A minibinder against a PemK/MazF family toxin

The binder covers a patch of strands and loops on its target, a bacterial PemK/MazF family toxin from a type II toxin-antitoxin system. The strands present a tryptophan and several other hydrophobic side chains. Around them lie a lysine-rich loop, a polar loop of threonines and glutamine, and a pair of glutamates on a helix.

Target sequence: MSFPRRGEVFWGLGKKKICPFLVVSNDQGNRYSGDVVVIPGTTQKTDMVYPIEVLVTKGFSTPTKFQADSIFTIGKEELGEKITELSLDIMANVNTALQIELNLE

Starting binder, 92 residues: SEAYRREQDRALAPLAAQILRNVARENPRFAGISPEEVDELLPDFISEVLQMVAEAGDDDDYTAEAVNGKTMFQRVRDLARRILSAFAPAQQ

At the start, the binder's first helix lies against target Trp11, Leu13 and Ile18. The end of its second helix meets target Lys16 and Lys17, the following loop reaches target Cys19, Pro40 and Thr42, and the third helix contacts target Leu13, Glu77 and Glu78.

All structures here are predicted, and every change in binding comes from a computational assessment of those structures, with nothing measured. Each trial makes one replacement in the binder and is compared with the parent, the best design up to that point. A replacement is carried forward only if it ranks better.

Trial 1. With p.Gln8Val, in the first helix, predicted affinity falls. Binder Gln8 rests against target Trp11 and Ile18 and hydrogen-bonds to the Ile18 backbone. Valine keeps the packing but has no polar group to make the bond. That loss is a likely cause, perhaps compounded by valine's lower preference for helices.

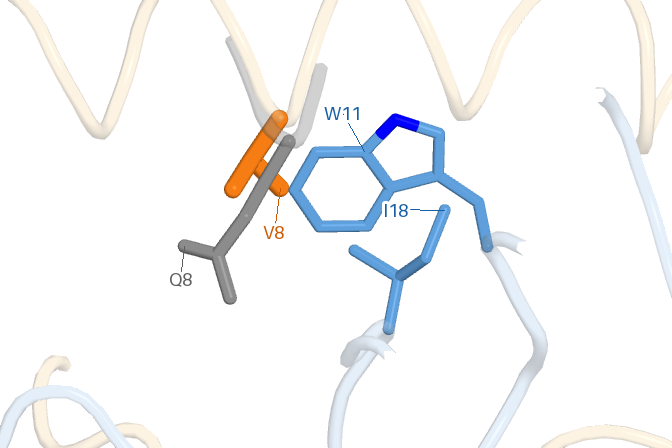
The p.Gln8Val replacement, with the old side chain in gray, the new one in orange, and target Trp11 and Ile18 in blue. Each close-up shows one of several predicted models, with close polar atoms joined by dashes; a bond that most other predictions lack is treated as absent in the text.

Trial 2. The loop replacement p.Asp60Tyr ranks about level with the parent. Binder Asp60 hydrogen-bonds to target Thr42 and the backbone of Thr43, and also packs against Thr42. Tyrosine retains only the packing. Either those bonds contribute little overall or the ring's contact makes up for them.

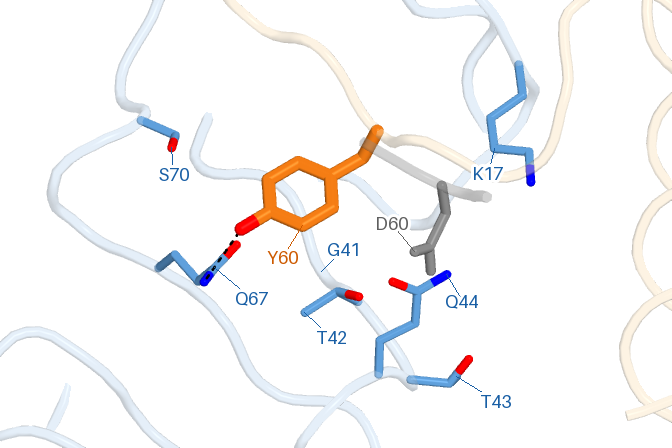
The p.Asp60Tyr replacement among target residues including Thr42, Thr43 and Gln44.

Trial 3. In the first helix, p.Ala11Met is expected to hurt binding. Binder Ala11 sits against target Trp11, as does the methionine, while binder Leu15 loses contact with target Gly80. The longer side chain finds no new partner, which suggests that a methyl group already fills the space beside the tryptophan.

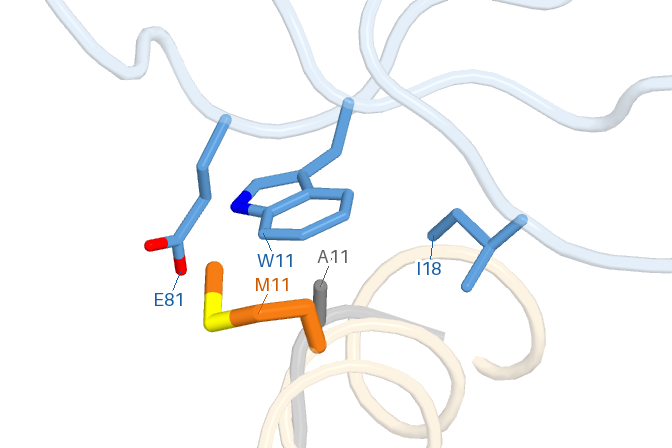
The p.Ala11Met replacement with target Trp11, Ile18 and Glu81.

Trial 4. Predicted affinity is little changed by p.Asp59Gln. Binder Asp59, in the loop, only grazes target Lys17 and Gln44, and glutamine makes no lasting contact. Elsewhere, binder Leu15 picks up target Gly12. A negative charge near a lysine can look useful, but this loosely engaged one appears dispensable.

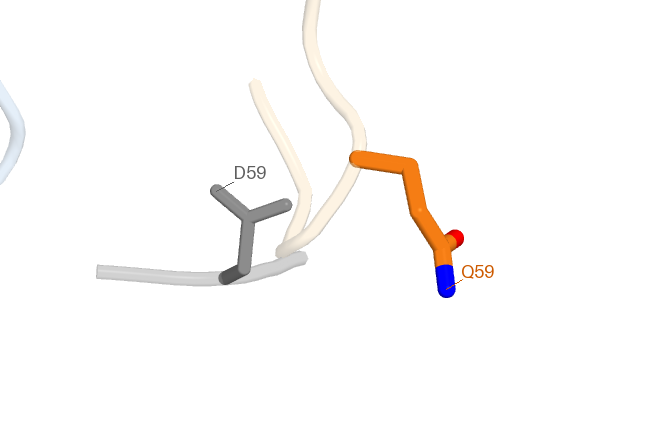
The p.Asp59Gln replacement, with the parent overlaid on the variant's pose and no target residue near enough to draw.

Trial 5. At the end of the second helix, p.Ala56Ser leaves the ranking about where it was. Binder Ala56 lies against target Lys16 and hydrogen-bonds to it through its own backbone. Serine keeps the packing without the bond, and binder Asp60 gains contact with target Gln44. These adjustments seem to be small or to cancel.

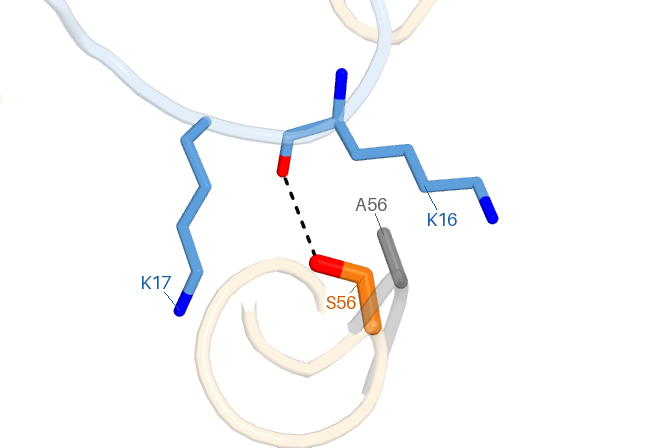
The p.Ala56Ser replacement beside target Lys16 and Lys17.

Trial 6. The variant carrying p.Gly57Ser ranks much like the parent. The backbone of binder Gly57, in the loop, hydrogen-bonds to target Lys17, whereas serine leans on target Lys16 instead. Glycine often allows a turn that other residues find awkward, but its freedom does not appear essential here.

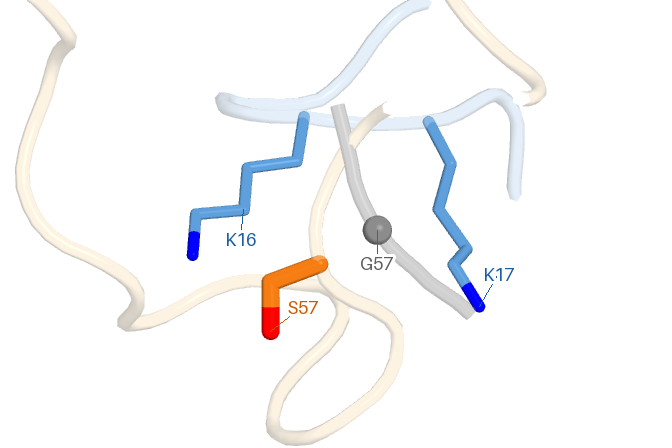
The p.Gly57Ser replacement near target Lys16 and Lys17.

Trial 7. With p.Ala11Leu, predicted affinity decreases sharply. Leucine touches target Ile18 as well as Trp11, alanine's only partner, but the rest of the first helix gives up ground. Binder Tyr4 and Glu7 no longer pack against target Trp11, and Tyr4 also leaves target Thr43. A new hydrogen bond from Tyr4 to target Lys17 and contact between binder Leu15 and target Gly12 do not compensate. Together with the methionine result, this suggests that bulk at position 11 keeps the helix from seating closely.

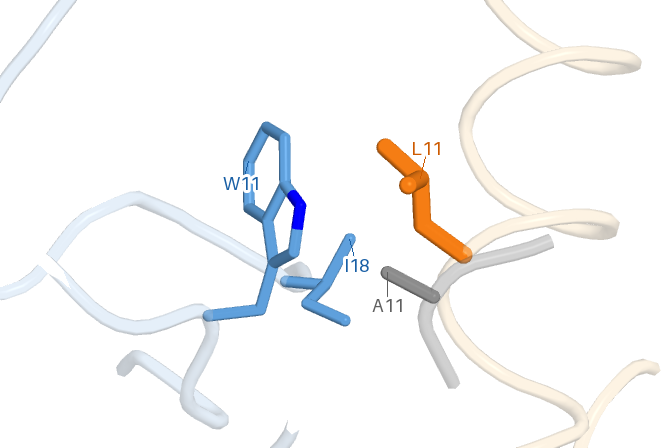
The p.Ala11Leu replacement with target Trp11 and Ile18.

Trial 8. The replacement p.Ala56Gln is expected neither to help nor to hurt much. Alanine's packing and backbone hydrogen bond with target Lys16 give way to glancing contact with target Lys16 and Lys17. Since serine is also tolerated, this end of the second helix probably depends little on the side chain at position 56.

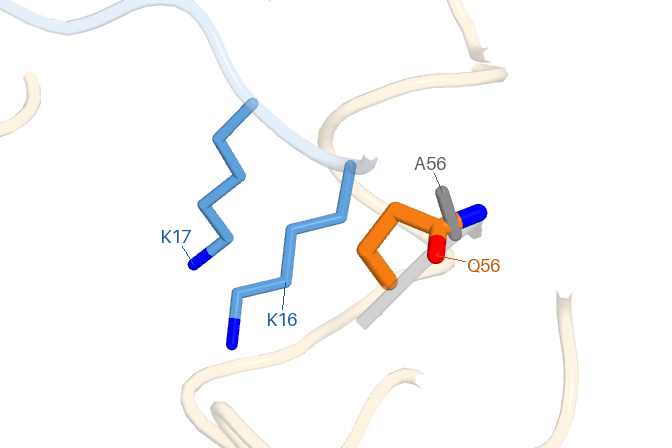
The p.Ala56Gln replacement next to target Lys16 and Lys17.

Trial 9. The first-helix replacement p.Leu15Lys ranks worse than the parent. Binder Leu15 nestles against target Leu13, Glu78 and Gly80. Lysine instead lies along target Glu78 and Leu79 and hydrogen-bonds to the backbones of Glu77 and Leu79. Binder Asp60 gains a bond to target Gln44, but binder Met72 and Ala56 lose their packing with target Leu13 and Lys16, respectively. The new bonds probably cannot repay the loss of hydrophobic contact and the cost of drawing a charge out of water.

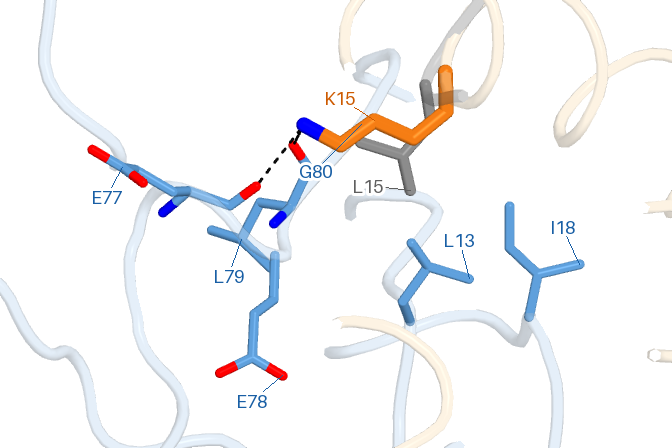
The p.Leu15Lys replacement with target Leu13, Ile18 and Glu77 through Gly80.

Trial 10. Predicted affinity holds roughly steady with p.Asp58Glu. In the loop, binder Asp58 just brushes target Lys17, and the longer glutamate reaches it to form a salt bridge. Such pairs often yield little at a protein surface, where water already stabilizes both charges, and that may be the case here.

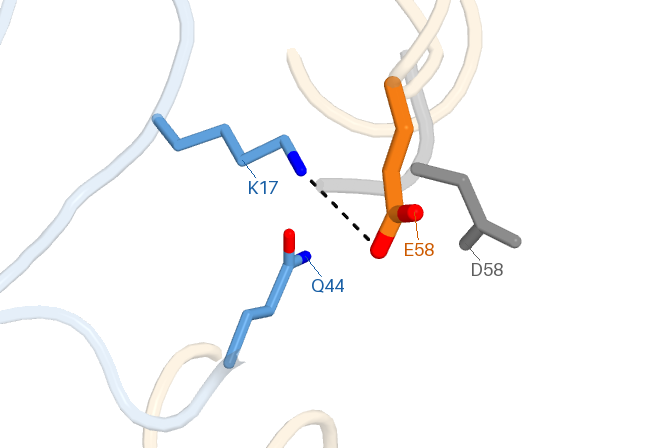
The p.Asp58Glu replacement with target Lys17 and Gln44.

Trial 11. Introducing p.Asp59Gly makes no appreciable difference to the ranking. The aspartate's faint contacts with target Lys17 and Gln44 disappear, as does the backbone hydrogen bond from binder Gly57 to that lysine. Both glutamine and glycine can stand in at this loop position, so its side chain seems to matter little in this parent.

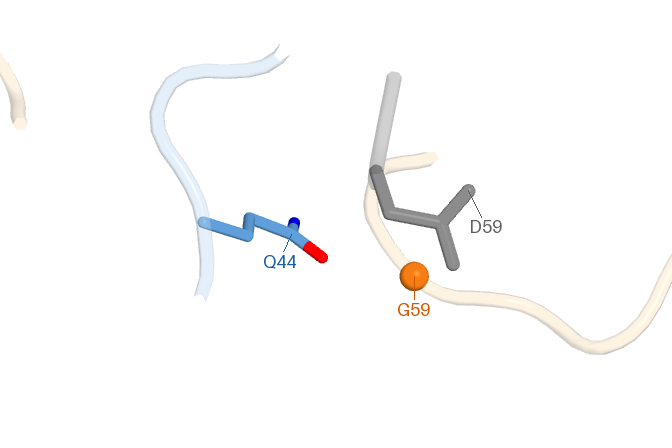
The p.Asp59Gly replacement near target Gln44.

Trial 12. In the third helix, p.Arg77Lys ranks on a par with the parent. Binder Arg77 makes only marginal contact with target Glu77, and lysine has no consistent partner. The exchange keeps the positive charge at the fringe of the interface, where there is apparently little to lose.

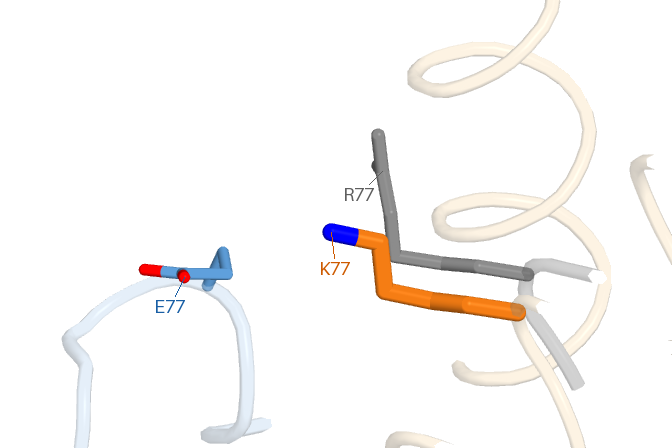
The binder's p.Arg77Lys replacement beside target Glu77.

Trial 13. Predicted affinity decreases with p.Tyr4Asp, early in the first helix. Binder Tyr4 packs against target Trp11 and Thr43, while aspartate trades that packing for a hydrogen bond to target Thr62. The bonds from binder Gln8 to the target Ile18 backbone and from binder Gly57 to target Lys17 also go. The broad aromatic ring probably steadies the helix in a way that a short, charged side chain cannot.

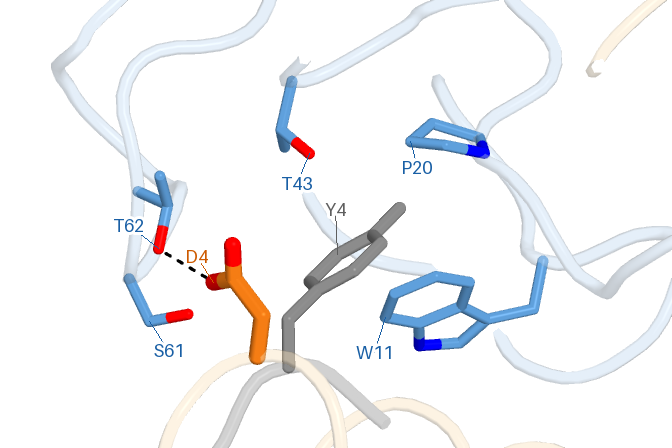
The p.Tyr4Asp replacement with target Trp11, Pro20, Thr43, Ser61 and Thr62.

Trial 14. With p.Ala64Pro, in the loop, predicted affinity rises. Binder Ala64 has no stable contact with the target, but proline packs against target Phe72. Binder Val67 also gains contact with target Lys15, while binder Met72 loses its backbone-to-backbone hydrogen bond with that lysine. Proline rings pair well with aromatic side chains and restrict backbone motion, so both packing and a stiffer loop may contribute. This variant becomes the parent.

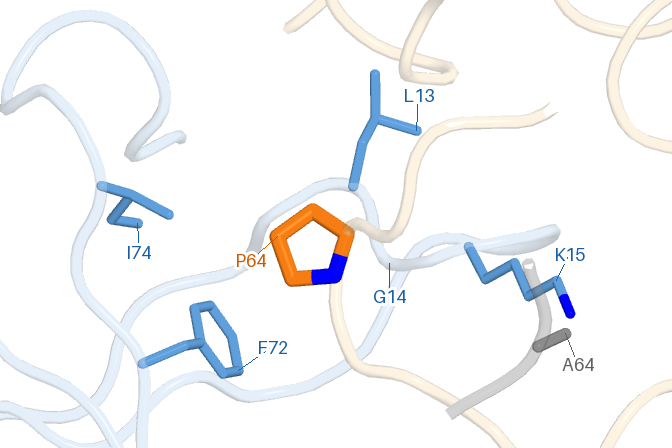
The p.Ala64Pro replacement, with the earlier binder overlaid on the variant's pose, near target residues including Lys15, Phe72 and Ile74.

Trial 15. Back in the first helix, p.Leu15Phe ranks worse. In the current parent, binder Leu15 packs against target Leu13. Phenylalanine keeps that contact and spreads onto target Gly12, Ile18, Glu78, Leu79 and Gly80, but binder Gln18 loses its hydrogen bond to the target Glu77 backbone. Touching more residues need not mean fitting better, and the ring may crowd the site. Read alongside lysine, it suggests a preference for a hydrophobic side chain of moderate size.

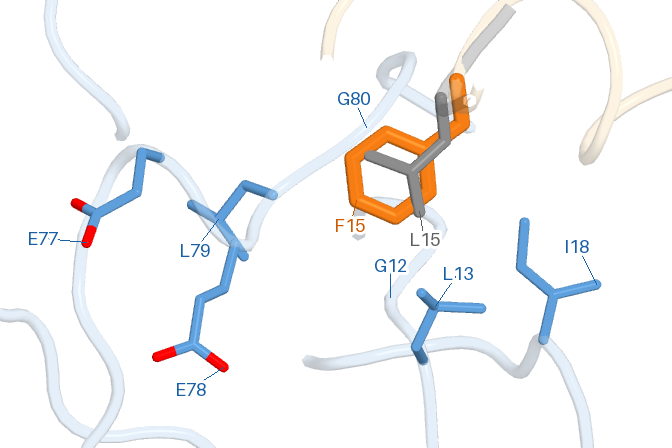
The p.Leu15Phe replacement with target Gly12, Leu13, Ile18 and Glu77 through Gly80.

Trial 16. The charge reversal p.Arg82Glu leaves predicted affinity about the same. Neither side chain engages the target from this third-helix position. In the loop, binder Asp59 gains a salt bridge with target Lys15, binder Tyr62 a hydrogen bond to target Gln44, and binder Thr63 contact with target Ser70. The contacts do not explain why these additions bring no net benefit.

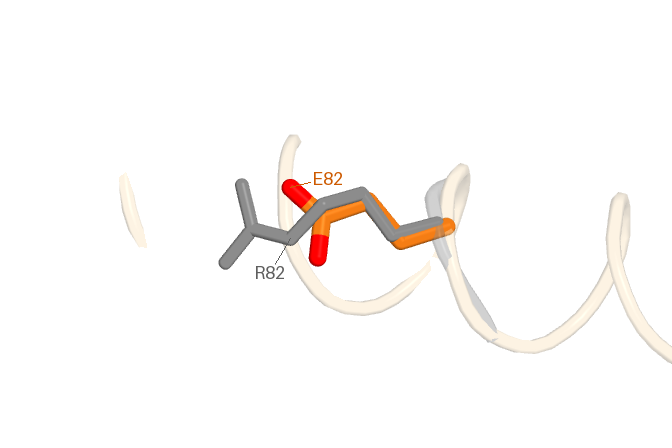
The p.Arg82Glu replacement, with no target residue close enough to show.

Trial 17. The loop replacement p.Tyr62Pro is expected to help binding. Binder Tyr62 lies against target Cys19, Pro40 and Thr42 and hydrogen-bonds to target Gln67. Proline gives up the bond, keeps those packing partners and adds target Gly41. Binder Asp60 gains a hydrogen bond to target Gln44, and binder Leu15 now reaches target Ile18. The compact ring may fit this surface more closely and, with binder Pro64, hold the loop in shape. The replacement is carried forward into the parent.

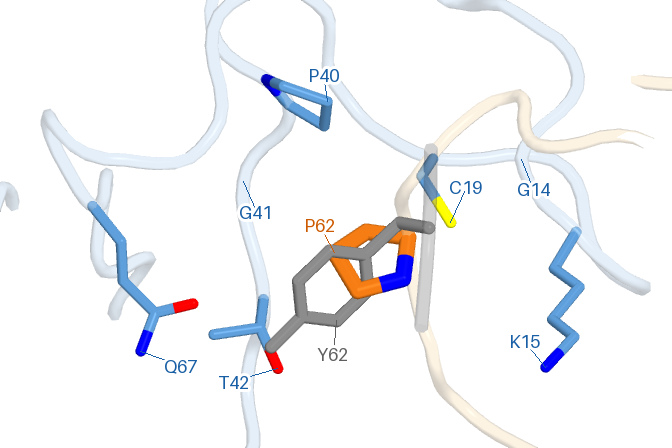
The p.Tyr62Pro replacement among target residues including Cys19, Pro40, Gly41, Thr42 and Gln67.

Trial 18. The ranking scarcely moves with p.Asp58Ala. Both aspartate and alanine merely skim target Lys17 from the loop, and binder Asp60 loses its hydrogen bond to target Gln44. Neither the charge at position 58 nor that bond appears to be a major support.

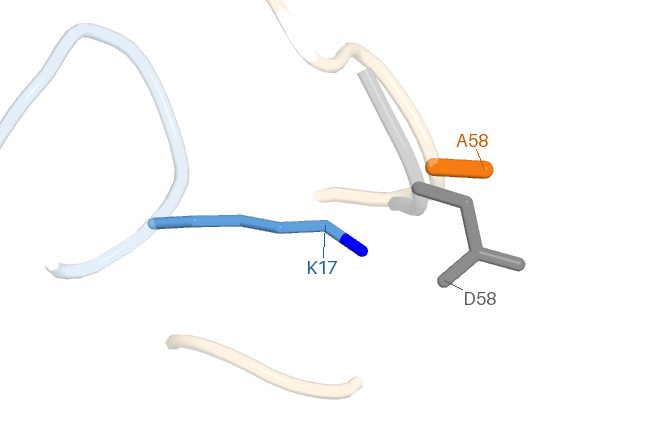
The p.Asp58Ala replacement beside target Lys17.

Trial 19. Tried again in the parent with both loop prolines, p.Asp58Glu leaves predicted affinity essentially unchanged. This time glutamate, like aspartate, only brushes target Lys17. Binder Asp59 gains packing and a salt bridge with target Lys15, while binder Pro64 loses contact with target Phe21. The contacts differ from those in trial 10, yet the extra length again seems to offer no advantage.

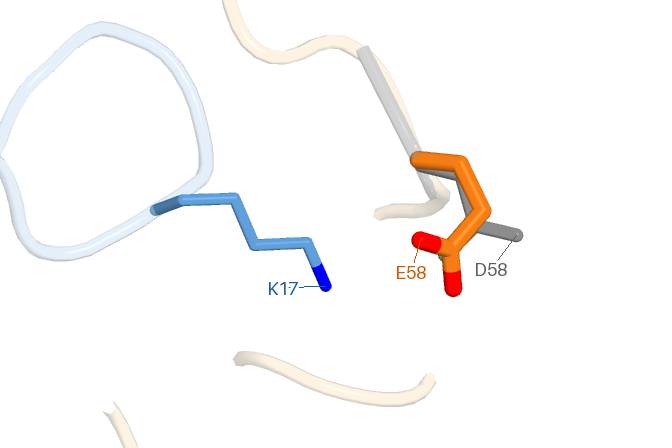
The p.Asp58Glu replacement beside target Lys17.

The best design overall is the variant from trial 17, which carries p.Tyr62Pro and p.Ala64Pro. It ranks far better than the starting binder, and its interface is predicted with confidence.

Final binder sequence: SEAYRREQDRALAPLAAQILRNVARENPRFAGISPEEVDELLPDFISEVLQMVAEAGDDDDPTPEAVNGKTMFQRVRDLARRILSAFAPAQQ

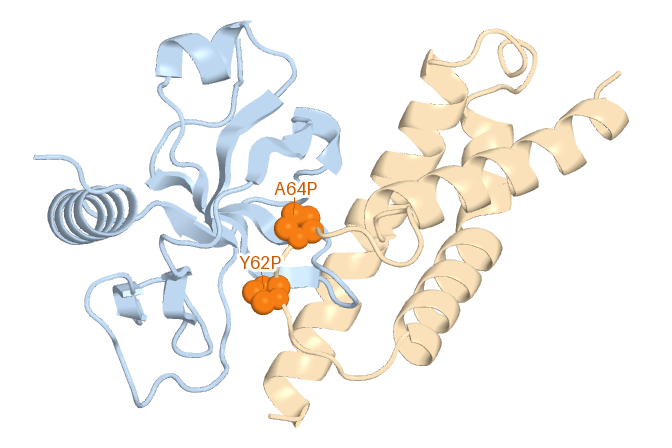
The whole final complex, with the target in pale blue, the binder in pale orange, and the side chains of binder Pro62 and Pro64 as orange spheres.

The predictions favor a binder whose first helix fits closely over target Trp11, Leu13 and Ile18. Among the residues compared, that means aromatic tyrosine at binder position 4, glutamine at 8 to reach the target backbone, small alanine at 11, and medium-sized, hydrophobic leucine at 15. In the loop, they favor proline at 62, against target Cys19 and Pro40 through Thr42, and at 64, against target Phe21 and Phe72.

In the final model, binder Asp61 and Thr63 also form backbone hydrogen bonds with target Lys15, and binder Met72 and Phe73 cover target Leu13, although no trial tests these positions. Binder positions 56 through 60, 77 and 82 tolerate the replacements tried, and adjusting charge there brings little predicted gain. The changes to avoid, according to the predictions, lie in the first helix: bulk at position 11 above all, a charge or large ring at 15, a short acidic residue at 4, and loss of the hydrogen-bonding side chain at 8.